User: What surface of the target does this nanobody cover? The target is a BolA-like protein from saccharomyceta.

Target sequence: MIRSMSKPIEQAIKTKITGAFQPVHLAVKNDSSKHAHHAGLRGATNVTESHFRLTIVSDAFAGKALPARHRMVYTLLDEEIKEKGVHAVQLKTKTPTEWEKDPKDL

Starting nanobody: EVQLVESGGGLVQAGGSLRLFCAASGFTVSWYLISWLRQAPGKRREWVALIYSDGSTDYADSVKDRFTISRDNAKNTVSLQMNSLKPEDTAIYFCARDPMKDWVQDNFEFGYWGQGTQVTVSS

Here is the predicted structure of the unmutated complex.
Amino acid sequence: MIRSMSKPIEQAIKTKITGAFQPVHLAVKNDSSKHAHHAGLRGATNVTESHFRLTIVSDAFAGKALPARHRMVYTLLDEEIKEKGVHAVQLKTKTPTEWEKDPKDL
Amino acid sequence: EVQLVESGGGLVQAGGSLRLFCAASGFTVSWYLISWLRQAPGKRREWVALIYSDGSTDYADSVKDRFTISRDNAKNTVSLQMNSLKPEDTAIYFCARDPMKDWVQDNFEFGYWGQGTQVTVSS
Repeated sequence: MIRSMSKPIEQAIKTKITGAFQPVHLAVKNDSSKHAHHAGLRGATNVTESHFRLTIVSDAFAGKALPARHRMVYTLLDEEIKEKGVHAVQLKTKTPTEWEKDPKDL
Repeated sequence: EVQLVESGGGLVQAGGSLRLFCAASGFTVSWYLISWLRQAPGKRREWVALIYSDGSTDYADSVKDRFTISRDNAKNTVSLQMNSLKPEDTAIYFCARDPMKDWVQDNFEFGYWGQGTQVTVSS
């Protein structure tokens, strides 16, 4: 039953973002393996869920400049960053209209 | 050692163009979000443009359609092409990794800034 993947921080991020922004698109990518030397520099105990890239597409960002959108997300994830050892979160924050206009990876 | 060094600033007449460069060392530039910011005399630092690790970009409204941020992975540099320059673009321009230190995220020990390059646009 509880043999599923042990990704407690990733799951918490997904849960918080979904609840706060009700995104039409959410991607959460773990980049921690690219930063192993950096994460260990501070005696960090979290080296496996320390670096994330998020793409969040939500109407909640309408009318907000990019710094304001990023502040909303960083405030929401304050526990993960300050207490759970998430060292860096790269944010891409778009409205659905902006997302439709921008080239996508596919 | 992580370093960012800006260059390419100078004096230019309104309507002119400049290209700024940000040379990164000690890290792979394409793995991070890299931003350009600027600070005019007596003003607060403001965000100008950014490039994501996947190569997509975003711009402040005041520079949209005039400025272009780009990345050269082989040279480990980010550049800012600035066209149709106005006197209000006069500022010290900085590049930064791990965006703006005034955000809530207190992991700024991973945020790095260059010393800046002066751009002056005369009328």

Expert: It covers a stretch of beta sheet and the helices and loops beside it, a surface that mixes lysines and histidines with hydrophobic side chains. All structures and binding effects here are computed, so experiments might show something different. Numbering runs sequentially along each chain, without an antibody scheme.

User: What does Tyr52Trp do?

Expert: Tyr52, in CDR2, rests against target Lys92. The swap brings a predicted loss relative to the start. The variant has no reliable placement on the target, so poor room for the larger ring is only a guess.

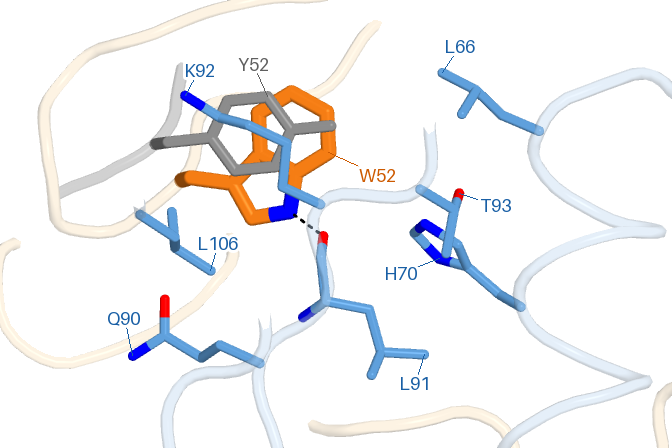
Tyr52Trp near target Gln90 and Lys92, with the old side chain gray, the new one orange and target residues blue. Here and below, any dashes link polar atoms that lie close in one sampled model; the description keeps to bonds found in a majority of the models.

User: And Tyr52Phe/Asp102Arg?

Expert: Tyr52 again starts on target Lys92, while binder Asp102, in CDR3, has no steady partner. Together the swaps give a large predicted loss and an uncertain pose. The missing hydroxyl, the reversed charge or both could be responsible.

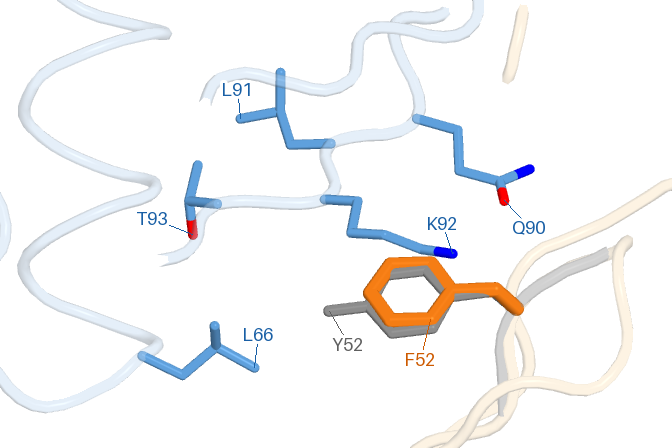
Tyr52Phe overlaid on the earlier pose, near target Gln90 and Lys92.

User: How about Trp31Tyr/Asp54Tyr?

Expert: Trp31, in CDR1, lies against target Lys34 and His35. Asp54, in CDR2, forms a salt bridge with target Lys92, close to the like charge of target Asp105. The predicted loss is large, with no dependable pose. Removing the salt bridge is a plausible cause, but neither swap is isolated.

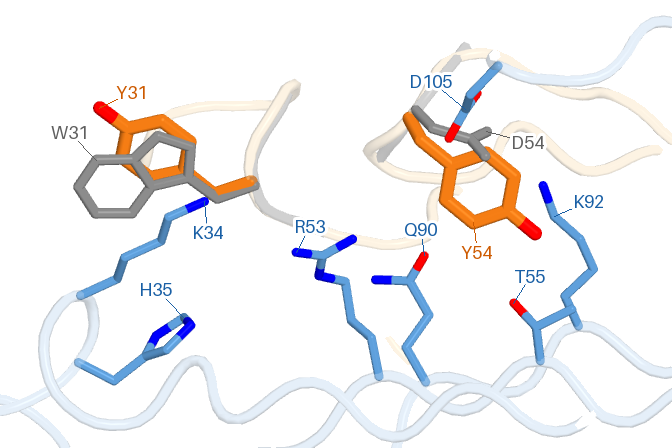
Trp31Tyr/Asp54Tyr overlaid on the earlier pose, with target Lys34, His35, Lys92 and Asp105.

User: What happens with Asp102Gly?

Expert: Binder Asp102 holds no lasting contact, and replacing it yields a predicted gain, making this variant the running best. Glycine has no steady partner either, but the pose shifts. Binder Phe108 takes over from Trp103 on target Pro67, while binder Val104 and Phe110 ease off target Arg71 and His87, respectively. Glycine's flexibility may let CDR3 settle differently.

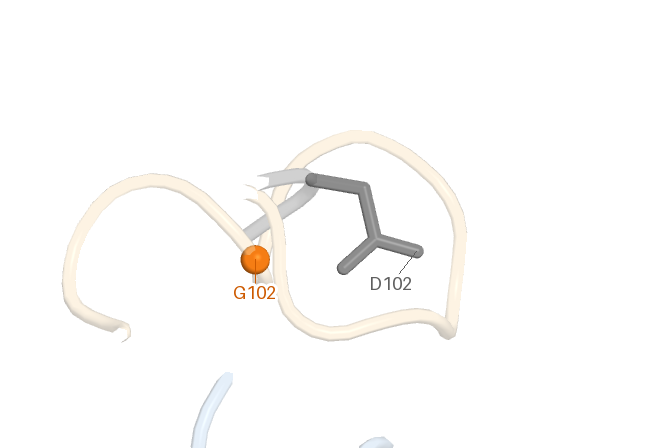
Asp102Gly, with no target residue near enough to draw.

User: What does Leu50Met/Gln105Glu do on that background?

Expert: Leu50, in CDR2, touches target Leu66, and Gln105, in CDR3, grazes target Arg71. This is a predicted gain, and both swaps carry forward. Met50 reaches target His70 as well as Leu66, while Glu105 has no steady contact. Binder Tyr52 picks up target Leu106, and binder Phe108 leaves target Pro67. Methionine's reach or an extra negative charge near a basic surface could help.

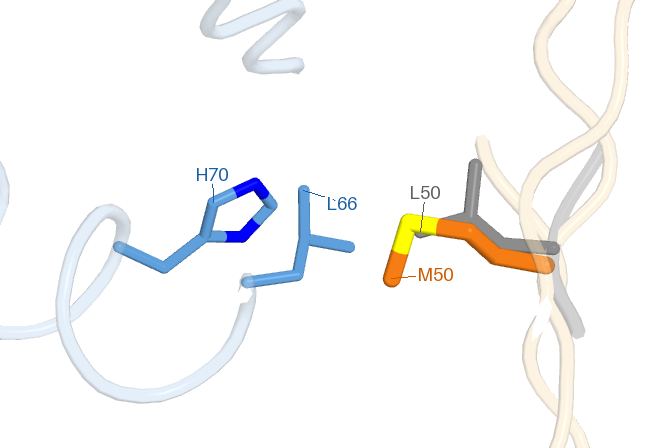
Leu50Met beside target Leu66 and His70.

User: And Val104Asp?

Expert: In the running best's model, Val104 of CDR3 leans on target Arg71. A large predicted loss follows the swap. Aspartate only brushes that arginine, suggesting that it gives up nonpolar contact without earning a salt bridge.

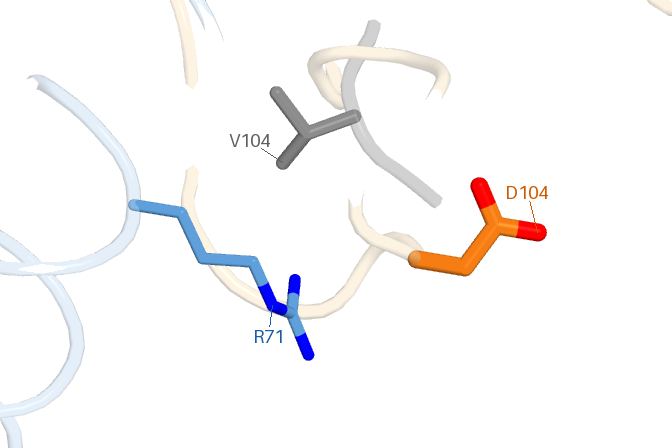
Val104Asp by target Arg71, with the old binder overlaid on the new pose.

User: What about Ser56Ala?

Expert: Ser56, in CDR2, hydrogen-bonds to target Lys92. The variant shows a predicted loss. Alanine hardly meets the lysine and lacks the hydroxyl for that bond, which probably accounts for the cost.

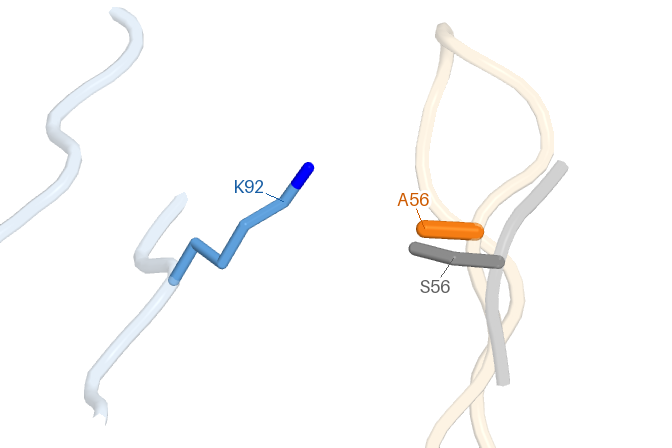
Ser56Ala next to target Lys92.

User: How does Tyr52Asp fare?

Expert: Tyr52 now sits against target Lys92 and Leu106. The result is a large predicted loss, and the pose is unresolved. A short carboxylate probably cannot replace the ring's broad contact, even with a lysine nearby.

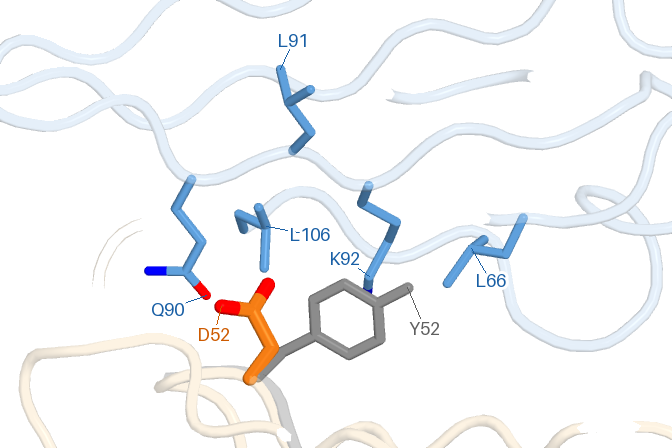
Tyr52Asp overlaid on the earlier pose, near target Lys92 and Leu106.

User: And Asp58Leu?

Expert: Asp58, in CDR2, makes a salt bridge with target Lys94. Leucine there causes a large predicted loss. No trustworthy pose emerges, but leaving that lysine without an acidic partner is a likely reason.

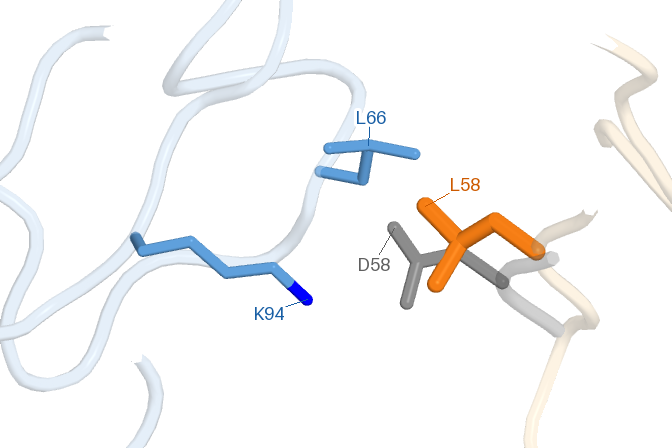
Asp58Leu with target Leu66 and Lys94.

User: What comes of Tyr32Gln?

Expert: Tyr32, in CDR1, lies against target His35 and hydrogen-bonds to it. The swap registers as a predicted loss. Glutamine merely skims target His35 and Gln90, so a polar group without the ring seems insufficient.

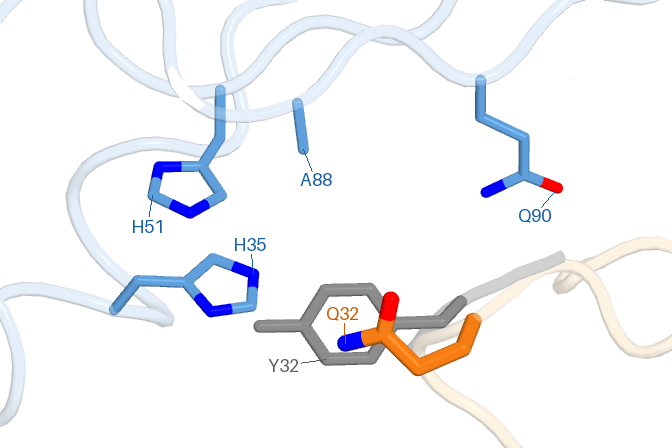
Tyr32Gln near target His35 and Gln90.

User: What about Met50Leu/Met100Tyr?

Expert: Met50 touches target Leu66 and His70, while Met100, in CDR3, nestles among target Ile81, Ala88 and Val89. The pair produces a large predicted loss. Leu50 keeps only target Leu66, and Tyr100 meets target Tyr74 and Ile81 but leaves the strand residues. Either lost grip could contribute.

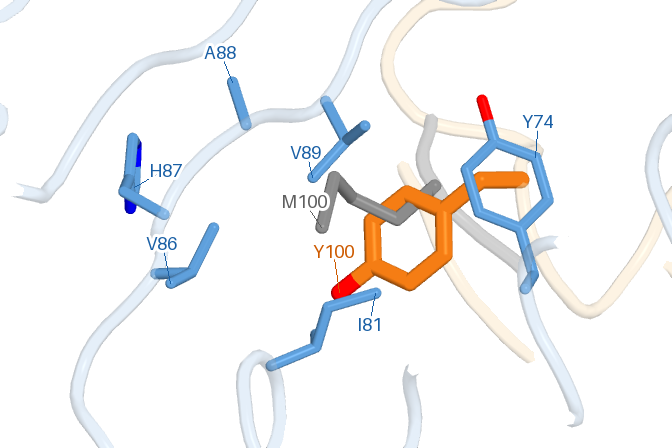
Met100Tyr among target Tyr74, Ile81, Ala88 and Val89.

User: And Met100Ile?

Expert: Met100 starts in that same patch of target Ile81, Ala88 and Val89. Here too the predicted loss is large. Isoleucine touches target Tyr74, Ile81, His87 and Ala88 but misses Val89, and binder Trp103 gains target Tyr74. Despite the added neighbors, a branched side chain may fit less well than flexible methionine.

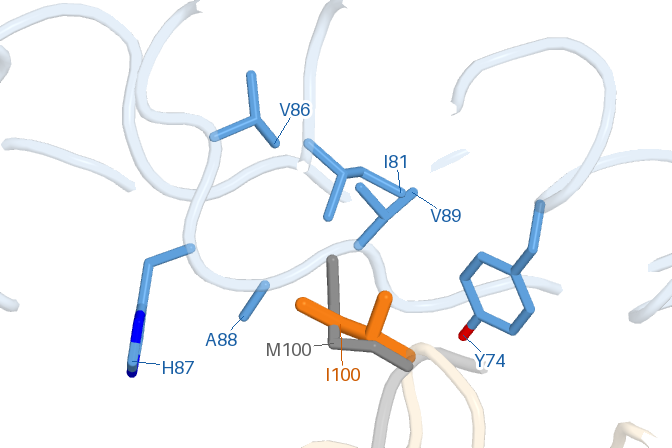
Met100Ile with target Tyr74, Ile81, His87, Ala88 and Val89.

User: How does Leu33Tyr turn out?

Expert: Leu33, in CDR1, rests on target Gln90. The variant suffers a large predicted loss. Tyrosine reaches target Arg53 and Leu91 as well, but the pose moves, separating binder Trp31, Met50 and Tyr52 from target His35, His70 and Leu106, respectively. The bulkier ring seems to pry other contacts apart.

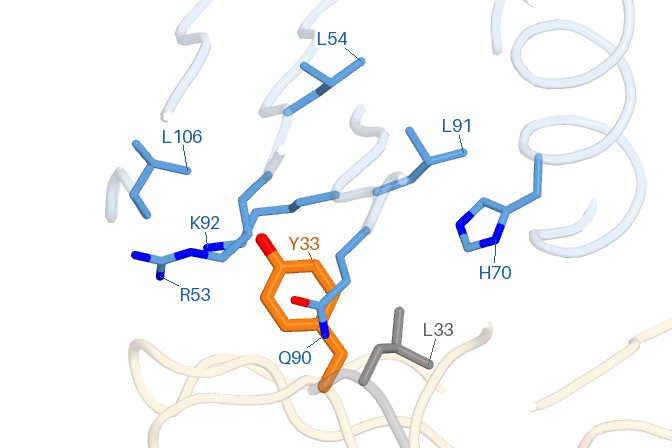
Leu33Tyr near target Arg53, Gln90 and Leu91.

User: What does Trp31Glu do?

Expert: Trp31 covers target Lys34 and His35. Exchanging it means a predicted loss. Glutamate keeps the histidine contact but forms no salt bridge with the lysine, so a broad ring appears more useful here than a charge.

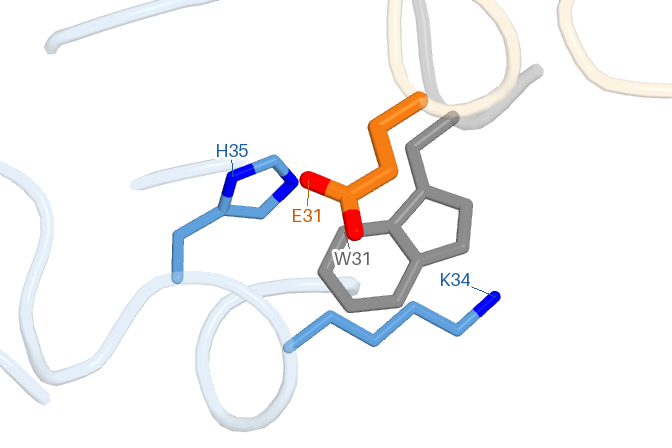
Trp31Glu beside target Lys34 and His35.

User: And Asp54Thr/Asp98Asn?

Expert: Asp54 pairs with target Lys92 and touches target Lys104, while Asp98, in CDR3, scarcely reaches target Ala88. The outcome is a large predicted loss, without a settled pose. Both swaps remove negative charge, which may matter against this basic surface, though their shares are unknown.

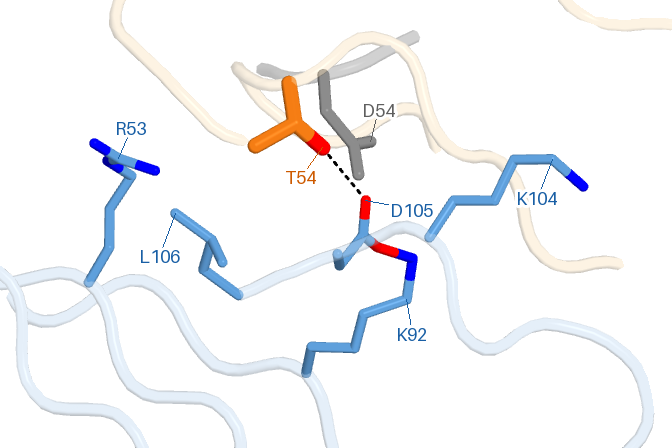
Asp54Thr near target Lys92, Lys104 and Asp105.

User: What about Met100Tyr alone?

Expert: This replaces the methionine lying on target Ile81, Ala88 and Val89 while keeping binder Met50. It gives a predicted loss. Tyrosine only grazes target His87, suggesting the ring fits the patch poorly. The loss is smaller than with Met50Leu included, hinting that Met50 helps, at least alongside Tyr100.

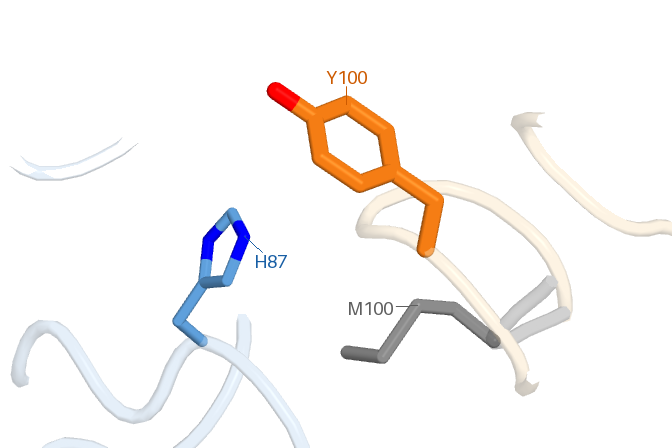
Met100Tyr by target His87, with the old binder overlaid on the new pose.

User: How does Asp54Leu/Phe110Trp do?

Expert: Asp54 bridges to target Lys92 and contacts target Lys104, whereas Phe110, in CDR3, now has no stable partner. A large predicted loss results, and the binder's placement is unclear. Every variant replacing Asp54 fares badly, which points to its salt bridge, but each carries another swap too.

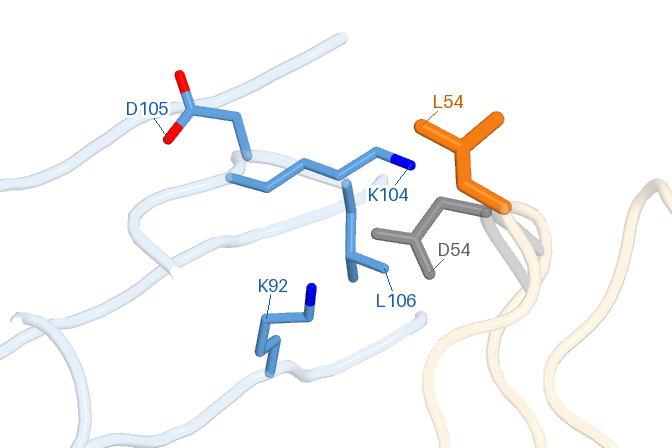
Asp54Leu overlaid on the earlier pose, near target Lys92 and Lys104.

User: And Lys101Trp?

Expert: Lys101, in CDR3, makes glancing contact with target Tyr74 and Lys82. The swap comes out as a predicted loss. Tryptophan settles on target Ile81 and His87 in a shifted pose, where binder Asp54, Pro99 and Phe108 gain target Leu106, Tyr74 and Pro67, respectively. These added contacts do not explain the result.

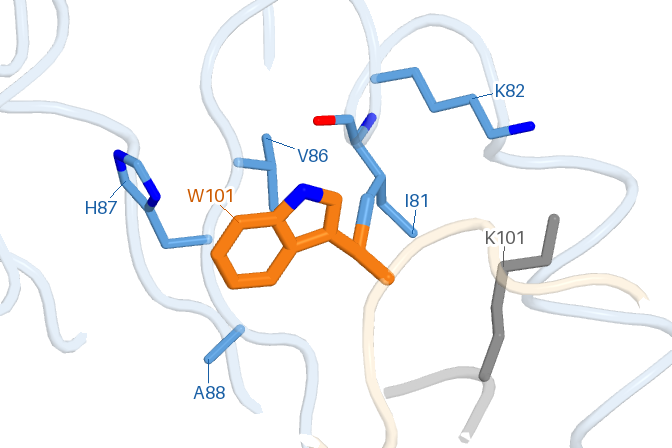
Lys101Trp near target Ile81, Lys82 and His87, with the old binder overlaid on the new pose.

User: What happens with Ser56Glu?

Expert: Ser56 offers target Lys92 a hydrogen bond. Glutamate delivers a predicted gain and joins the running best. It lies along target Lys92 and forms salt bridges with both Lys92 and Lys94, which apparently outweighs the like charge of nearby target Asp102. Binder Tyr52 and Met100 gain target Gln90, and Met100 adds a backbone-to-backbone hydrogen bond with target Val89. Meanwhile binder Asp58 gives up its bridge to target Lys94, and binder Trp31 and Met50 lose target His35 and His70, respectively.

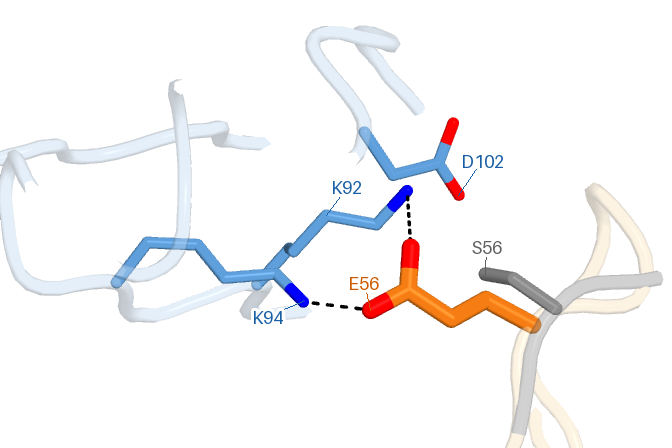
Ser56Glu with target Lys92, Lys94 and Asp102.

User: Which design is best overall?

Expert: The one carrying Leu50Met/Ser56Glu/Asp102Gly/Gln105Glu, a large predicted gain over the start, with a confidently modelled interface.

Final sequence: EVQLVESGGGLVQAGGSLRLFCAASGFTVSWYLISWLRQAPGKRREWVAMIYSDGETDYADSVKDRFTISRDNAKNTVSLQMNSLKPEDTAIYFCARDPMKGWVEDNFEFGYWGQGTQVTVSS

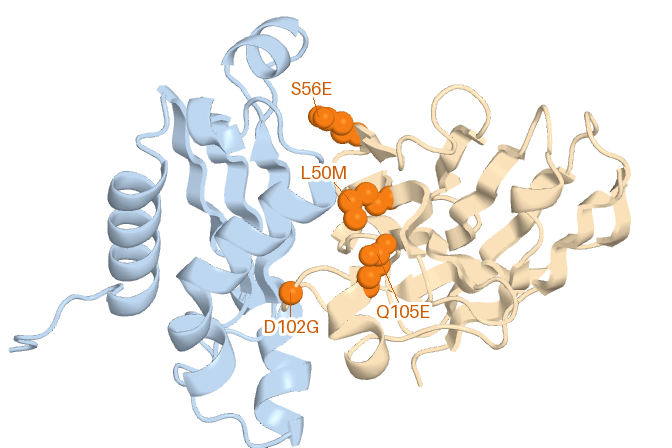
The whole final complex, with the target pale blue, the binder pale orange and side chains that differ from the start as orange spheres.

User: So what does this target want from a binder?

Expert: The predictions favor acidic CDR2 side chains facing target Lys92 and Lys94. Binder Asp54 and Glu56 supply those salt bridges in the final model. Binder Asp58 ends up against target Leu66, and its replacement is tested only before Glu56 arrives. Binder Glu105 and Asp106 also pair with target Arg71, though their individual worth is untested.

Around those charges, the predictions favor closely fitted shapes. These are binder Trp31 and Tyr32 on target Lys34 and His35, binder Leu33 on target Gln90, and binder Tyr52 on target Gln90 and Leu106. In CDR3 they favor an unbranched, flexible Met100 along the target strand from Ala88 to Gln90, with Lys101, Gly102 and Val104 following it. Binder Trp47 and Trp103 cover the target helix around Leu66 and Pro67, but no variant probes them.

The predictions argue against extra bulk at binder positions 33, 52 and 101, tyrosine or isoleucine at 100, and acids in place of Trp31, Tyr52 or Val104. Added negative charge looks most useful where it reaches a basic partner without sacrificing a nonpolar contact.